# Fitting a minibinder to a MarR family regulator

The surface this binder covers has an arginine-rich helix on one side, a short stretch of proline, alanine and glycine in the middle, and a leucine-bearing loop on the other side. It belongs to a DNA-binding MarR family transcriptional regulator from Actinomycetospora. The 85-residue minibinder meets it with its third and fourth helices.

Target sequence: MLVAPALADRLLPAITALRRAVRRRTRDRLGVEHLPAGRVELLRAVEELPGAGVGAVARRLRLAENTVSTAVRAAVADGHLERRTDPADRRAVRLDLTDAARTRLRQWRTARSELVEDALRRLPDADRAVLEAAVPALERLLDAVEGA

Starting binder: GYEDLIREILRSLGNDDHEEEVLRLASRMPPREREDFLDQLIWFADKAERLREEGEPDDESALEEVYDDFEDFVEDYLDQYGKAA

Predicted structure:
């Protein structure tokens, strides 16, 4: 048997696999409604940048403005976003979540949290304790990668 | 037509796994739904292009996430349109 793989070679694939499984199972739990690609990501960006225009959202998402504009049109047509004129600048268009979108995001977060909590309850107590202690370490690792 | 556009989008994405599946899905869609499908493919391709152009230290991991999301996207559509009965 050869030397066990380095932590870096094991850590990222495990995180990626977990994230993918959680996303897939959260989608299954919410039922058959299919959201367009990037819709949740778009709605979260608008939630984090209240009143922002397409340009600011595109910069946050690291996407071209025309790609985001297309996605915004679809989200407006679906009743998830609305465009409003800026009272201080009539040429500025601001994006806001509708109540339907806020409800949809809340349902997603709740389903995801319940799924993960159920999985954690099936783990041995020792494993759960290790994961709990690992969260601050992962946060520090993120800071180290970003150079903060 | 749309087939050539799809091939171009997937080339831009840099991951042409599932090309035949994507083309088959598109062929089953009404024109309005096909336009929405193409816009979603462009979303993935644009993200991949931006990550490659910007060259950030962790962009390789982010690019893998785009490909994983793309695979999930294709799988969702196969459940909806690929089970034609």
């Amino acid at each position: 048997m050869l030397v066990a793989p380095a932590l870096a070679d094991r850590l990222l694939p495990a995180i990626t696999a977990l994230r993918r499984a959680v996303r897939r199972r959260t989608r299954d739990r919410l039922g058959v409604e299919h959201l367009p690609a990037g819709r949740v990501e778009l709605l979260r960006a608008v939630e984090e940048l209240p009143g922002a225009g397409v340009g600011a959202v595109a910069r946050r998402l690291r996407l071209a403005e025309n790609t985001v504009s297309t996605a915004v049109r679809a989200a407006v047509a679906d009743g998830h976003l609305e465009r409003r004129t800026d009272p201080a600048d009539r040429r500025a268009v601001r994006l806001d979540l509708t109540d339907a979108a806020r409800t949809r995001l809340r349902q997603w977060r709740t389903a995801r949290s319940e799924l993960v909590e159920d999985a954690l309850r099936r783990l041995p107590d020792a494993d759960r304790a290790v994961l709990e202690a690992a969260v601050p370490a992962l946060e520090r690792l993120l800071d180290a990668v970003e150079g903060a | 037509g749309y087939e050539d556009l799809i091939r171009e989008i997937l080339r831009s994405l840099g991951n042409d796994d599932h090309e035949e599946e994507v083309l088959r899905l598109a062929s089953r869609m009404p024109p309005r739904e096909r336009e929405d499908f193409l816009d979603q493919l462009i979303w993935f391709a644009d993200k991949a292009e931006r990550l490659r152009e910007e060259g950030e230290p962790d962009d390789e991991s982010a690019l893998e996430e785009v490909y994983d999301d793309f695979e999930d996207f294709v799988e969702d559509y196969l459940d909806q349109y690929g089970k034609a009965a």

Nothing here is measured: the structures are predicted, and every binding outcome is inferred from them. Each design applies several replacements to the running best, which at first is the starting binder.

## 1. D46N/E54D/E56F

On binder helix 3, D46 rests against target L63, A64 and T67, hydrogen bonding to the last two, and E54 forms a salt bridge with target R62. The binder's loop residue E56 only grazes that arginine.

D46N/E54D/E56F is expected to weaken binding greatly. The model cannot place the variant reliably, so there are no new contacts to inspect. Removing two negative charges and shortening a third side chain may loosen the hold on the target's R62 loop.

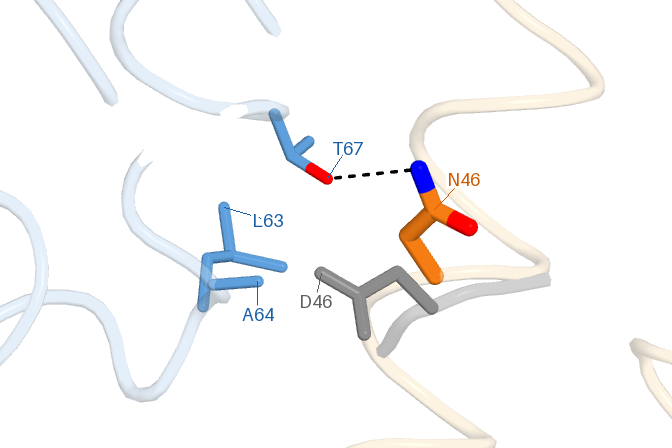
D46N beside target L63, A64 and T67, with the old side chain in gray, the new one in orange and target residues in blue. In every panel, a dashed line is a polar contact in that particular model; the discussion ignores those that don't recur across predictions.

## 2. D46L/D69Y/Y77S

This design swaps the hydrogen-bonding D46 for leucine. On helix 4, D69 pairs with target R19 and R23, while Y77 brushes target H34.

Versus the running best, D46L/D69Y/Y77S is predicted to bind far worse. No trustworthy pose emerges. Tyrosine cannot reproduce D69's salt bridges, which is one possible cause among the three changes.

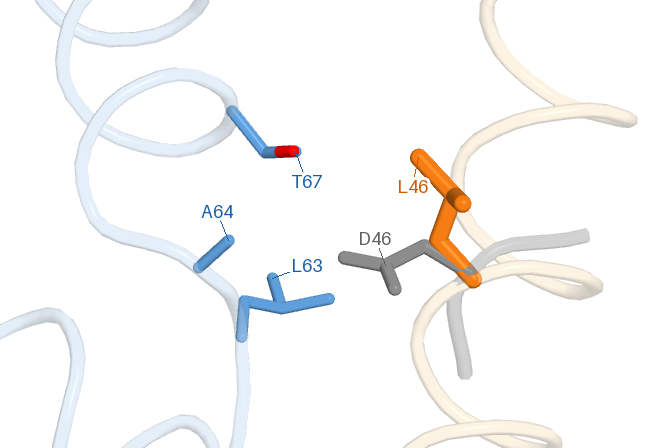
D46L with target L63, A64 and T67.

## 3. W43F/E54Q/D68Y

W43, on helix 3, nestles against target G38, L63 and A71. E54 and D68 form salt bridges with target R62 and R20, respectively.

W43F/E54Q/D68Y is likely a major setback for predicted binding. Its position on the target is uncertain. A smaller ring and two neutralized acids could cost both fit and electrostatic attraction.

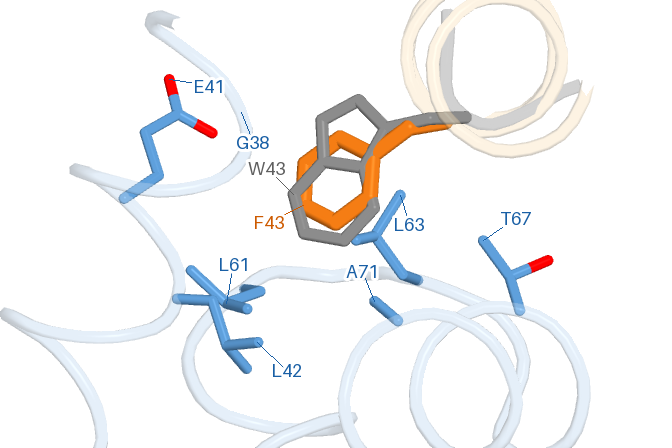
W43F among target residues including G38, L63 and A71.

## 4. D46N/D68M/D69E

D46, the hydrogen-bond partner of target A64 and T67, again becomes asparagine. D68 and D69 together engage target R19, R20 and R23.

The D46N/D68M/D69E variant is modelled to bind the target much less strongly than the running best. It finds no convincing placement. Glutamate keeps the charge at 69, but the losses at 46 and 68 may matter against such a basic surface.

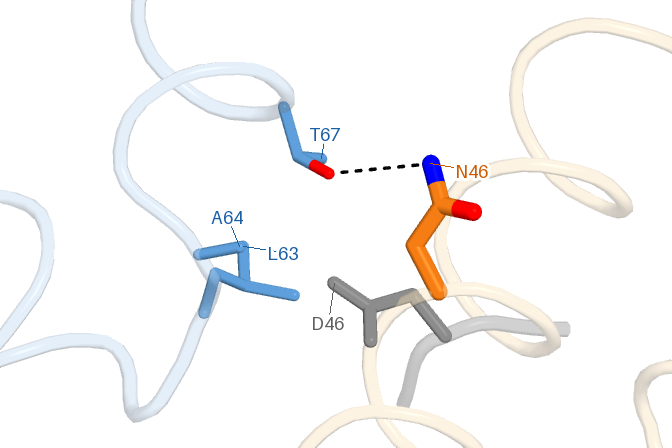
D46N next to target L63, A64 and T67.

## 5. Q40M/W43N/E65L

Q40, on helix 3, lies over target P36 and A37 and hydrogen bonds to the latter's backbone. W43 covers target G38, L63 and A71, and E65, on helix 4, leans on target R19.

As long as Q40M/W43N/E65L is included, the binder is predicted to fall far short of the running best. The complex is too uncertain to read. Plausibly, methionine forfeits the hydrogen bond while asparagine is too small and polar to stand in for tryptophan.

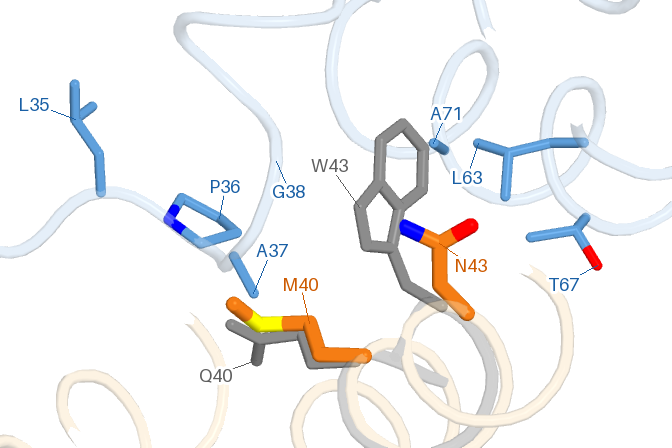
W43N and Q40M laid onto the earlier design's pose, near target P36, A37, G38, L63 and A71.

## 6. D39S/L51F/F73N

On helix 3, D39 touches target T70 and L51 skims target R62. F73, on helix 4, sits against target A37.

With D39S/L51F/F73N, computed binding comes out weaker than for the running best. The model settles on no dependable arrangement. Asparagine may be a poor partner for the alanine's methyl group, though its effect is not isolated.

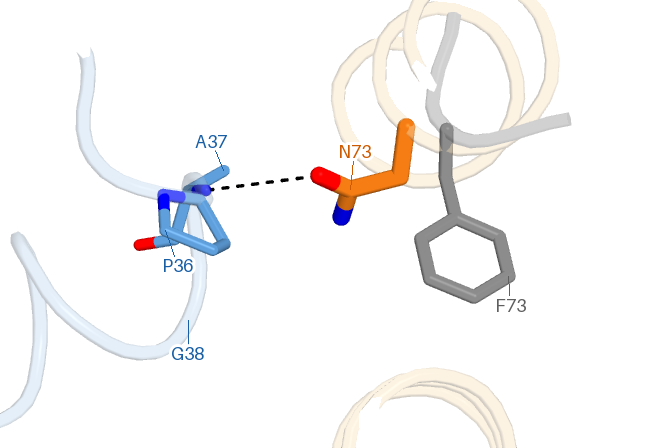
F73N near target P36, A37 and G38.

## 7. W43H/K47I/D76E

W43 and K47, a helical turn apart, both contact target L63, and K47 also forms a salt bridge with target E41. D76, on helix 4, pairs with target R27.

W43H/K47I/D76E is expected to weaken binding sharply. The pose is unresolved. D76E preserves charge, so suspicion falls more on the smaller ring at 43 and the missing positive charge at 47.

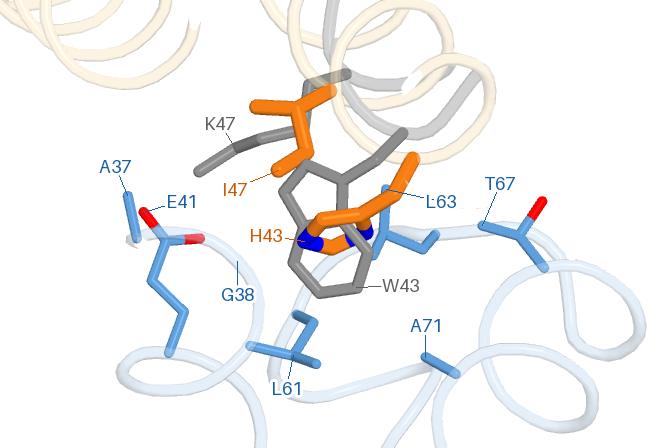
W43H and K47I facing target residues including G38, E41, L63 and A71.

## 8. Q40D/R50H/E71D

Q40 hydrogen bonds to the backbone of target A37. R50, on helix 3, lies along target R62 and L63, hydrogen bonding to the leucine's backbone. E71, on helix 4, has no lasting target contact.

Versus the running best, Q40D/R50H/E71D is predicted to bind better, and all three replacements carry forward. D40 hydrogen bonds to the backbones of both target A37 and G38. They lie at the start of a helix, where exposed backbone NH groups suit a carboxylate. H50 keeps the packing and loses the hydrogen bond, but may ease repulsion from target R62.

Nearby, W43 gains a hydrogen bond to target E41 and contact with target L61, while binder D39, F44 and D46 shed some packing. No replacement can take sole credit.

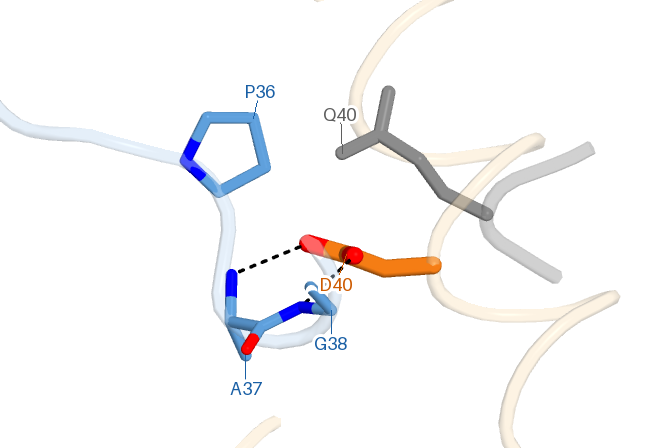
Q40D beside target P36, A37 and G38.

## 9. L51I/E75D/Q80L

L51 now rests on target R62. Along helix 4, E75 touches target R20, and Q80 just reaches target R27 and H34.

L51I/E75D/Q80L is likely an improvement in predicted binding, and it becomes the running best. I51 keeps its predecessor's contact. D75 adds salt bridges with target R23 and R24, L80 settles against target R27 and H34, and binder D79 picks up a salt bridge with R27, although it also nears the target's like-charged D28. Closer pairing along the arginine-rich helix may explain the gain.

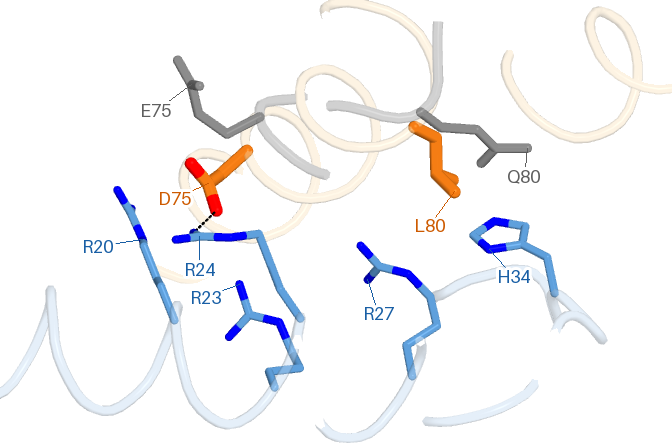
E75D and Q80L with target R20, R23, R24, R27 and H34.

## 10. D40I/W43N/K47V

D40 holds the backbone of target A37 and G38. W43 spans target G38, E41, L61, L63, T67 and A71, and both it and K47 make polar contacts with E41.

The D40I/W43N/K47V variant is computed to bind the target far less strongly than the running best. No credible pose remains. Isoleucine and valine side chains cannot hydrogen bond, and asparagine lacks tryptophan's breadth, so three neighboring anchors probably suffer together.

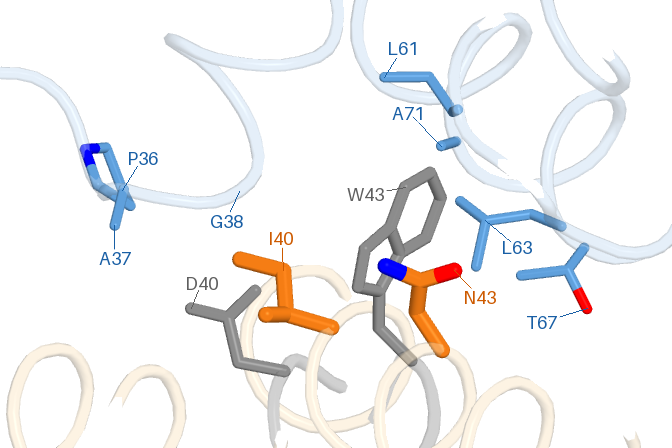
W43N and D40I near target residues including A37, G38, L61 and L63.

## 11. R32K/F73M/A85Q

F73 contacts target A37. Neither R32, on helix 3, nor A85, at the binder's tail, consistently touches the target.

As long as R32K/F73M/A85Q is included, the binder is predicted to outbind the running best, so these replacements stay. M73 still meets target A37, K32 and Q85 make no stable contact, and W43 loses its touch on target T67. Flexible methionine might fit more comfortably, but the contacts do not explain the gain.

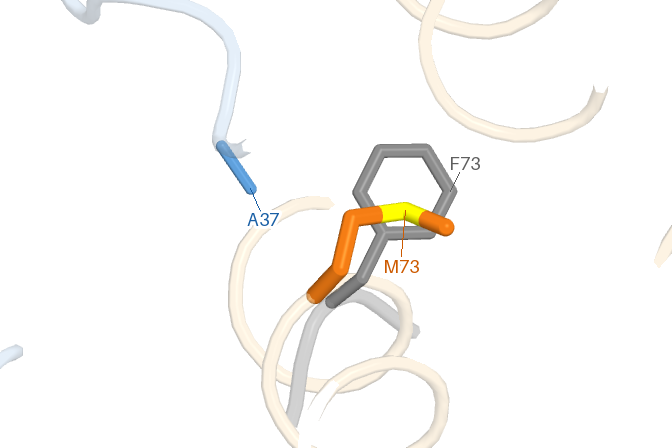
F73M against target A37.

## 12. H50E/D75Q/D76Y

H50 lies against target R62, L63 and A64. In the running best, D75 touches target R20, and D76 forms salt bridges with target R23 and R27.

With H50E/D75Q/D76Y, predicted binding comes out much weaker than for the running best. E50 keeps the same neighbors, but Q75 disengages, and Y76 trades its salt bridges for packing on target R27 and H34 and a hydrogen bond to H34. Binder D69 gains salt bridges with target R19 and R23 as D72 and M73 lose contacts. Removing two acids probably unsettles helix 4.

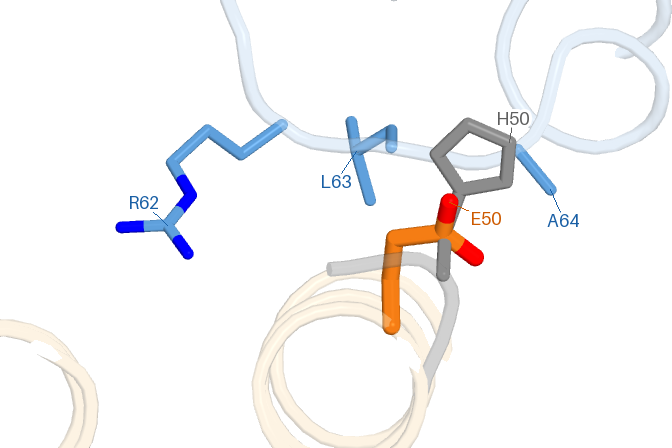
H50E alongside target R62, L63 and A64.

## 13. D36E/D46Y/K47H

All three positions are on helix 3. D36 touches target P36, D46 hydrogen bonds to target T67, and K47 pairs with target E41 while resting on target L63.

D36E/D46Y/K47H is expected to weaken binding. E36 loses the proline contact, and Y46 touches target T67 without a hydrogen bond. H47 turns to target R62, L63 and the backbone of L61, giving up the salt bridge. That lost charge pair may contribute, as every design replacing K47 has fared worse.

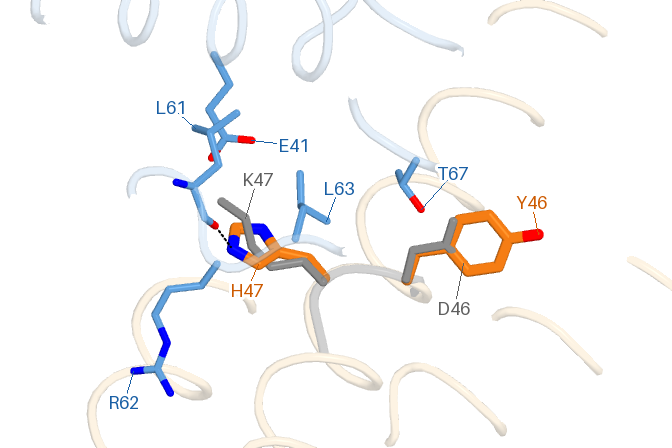
K47H and D46Y with target E41, L61, R62, L63 and T67.

## 14. E21D/E35S/D46L

E21, on helix 2, and E35, on helix 3, have no regular target partners. D46 hydrogen bonds to target T67.

Versus the running best, E21D/E35S/D46L is predicted to bind about equally well, and it is not kept. D21 and S35 stay out of the interface, and L46 only grazes target L63 and T67. The hydrogen bond thus appears dispensable here. Design 2 also carried D46L, so its outcome may reflect its other replacements or the earlier background.

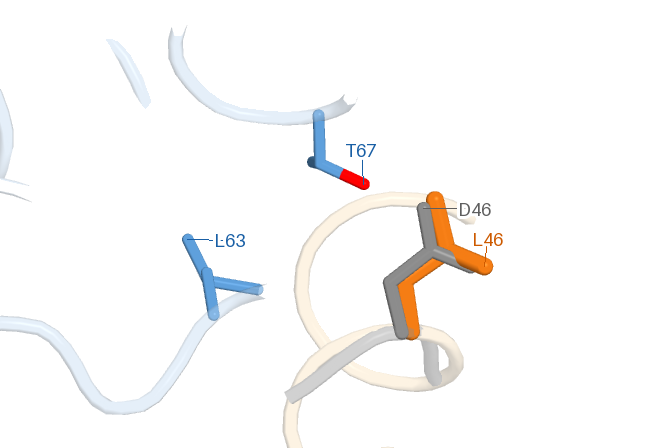
D46L near target L63 and T67.

## 15. I9S/E19T/Y81W

I9, E19 and Y81 sit on binder helices 1, 2 and 4, and none makes sustained contact with the target.

I9S/E19T/Y81W is likely a wash for predicted binding, leaving the running best in place. The new side chains do not engage the target either, which probably accounts for the similar result.

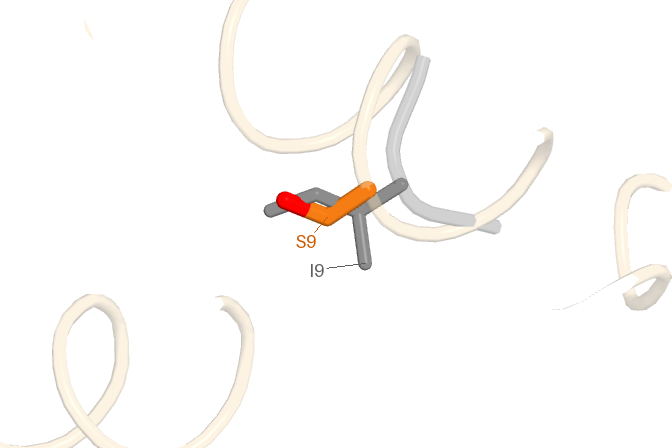
I9S, with no target residue close enough to be drawn.

## 16. W43M/D79Q/L80Y

W43 contacts target G38, L61, L63 and A71 and hydrogen bonds to target E41. D79 touches target R24 and pairs with R27, while L80 rests on target R27 and H34.

The W43M/D79Q/L80Y variant is predicted to bind the target much less strongly than the running best. M43 retains only target G38 and L63, and Q79 and Y80 lose hold. K47's salt bridge also disappears, as do the contacts of F44 and M73 with target A37. Both helices seem to loosen.

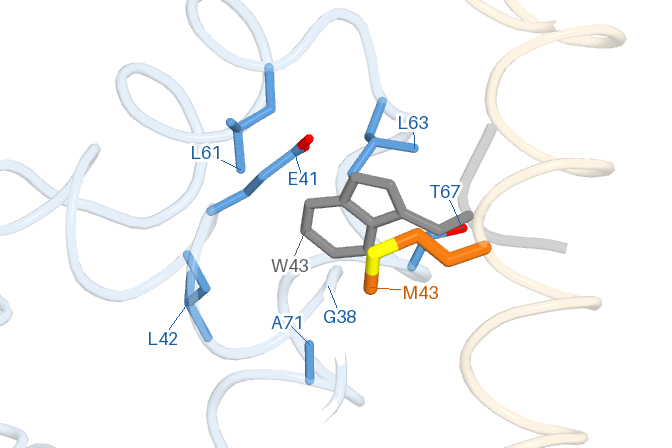
W43M among target residues including G38, E41, L61, L63 and A71.

## What this target wants

The overall best is design 11, combining Q40D/R50H/E71D, L51I/E75D/Q80L and R32K/F73M/A85Q. Its interface is confidently modelled, and it is predicted to bind far better than the starting binder.

Final binder: GYEDLIREILRSLGNDDHEEEVLRLASRMPPKEREDFLDDLIWFADKAEHIREEGEPDDESALEEVYDDFDDMVDDYLDLYGKAQ

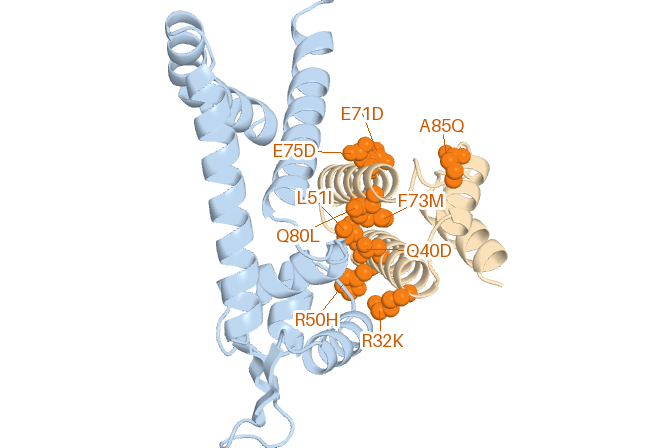
The final complex, with the target in pale blue, the binder in pale orange and side chains that differ from the start as orange spheres.

On helix 3, the predictions favor aspartate at 40 for the backbone of target A37 and G38, tryptophan at 43 to span target G38, L61, L63 and A71, and lysine at 47 to share target E41 with that tryptophan. Binder E54, D58 and D59 supply negative charge around target R62, with H50 and I51 packing alongside. Position 46 appears more forgiving, tolerating leucine in the final background.

On helix 4, they favor acids at 72, 75, 76 and 79, facing the target's arginines from R19 to R27. Nonpolar side chains complete the fit, with methionine at 73 on target A37 and leucine at 80 on target R27 and H34.

The predictions argue against shrinking W43, replacing K47 or neutralizing the acids that face the arginine-rich helix. Those changes always came with others, so their individual costs remain uncertain, but every design containing one is predicted to bind worse.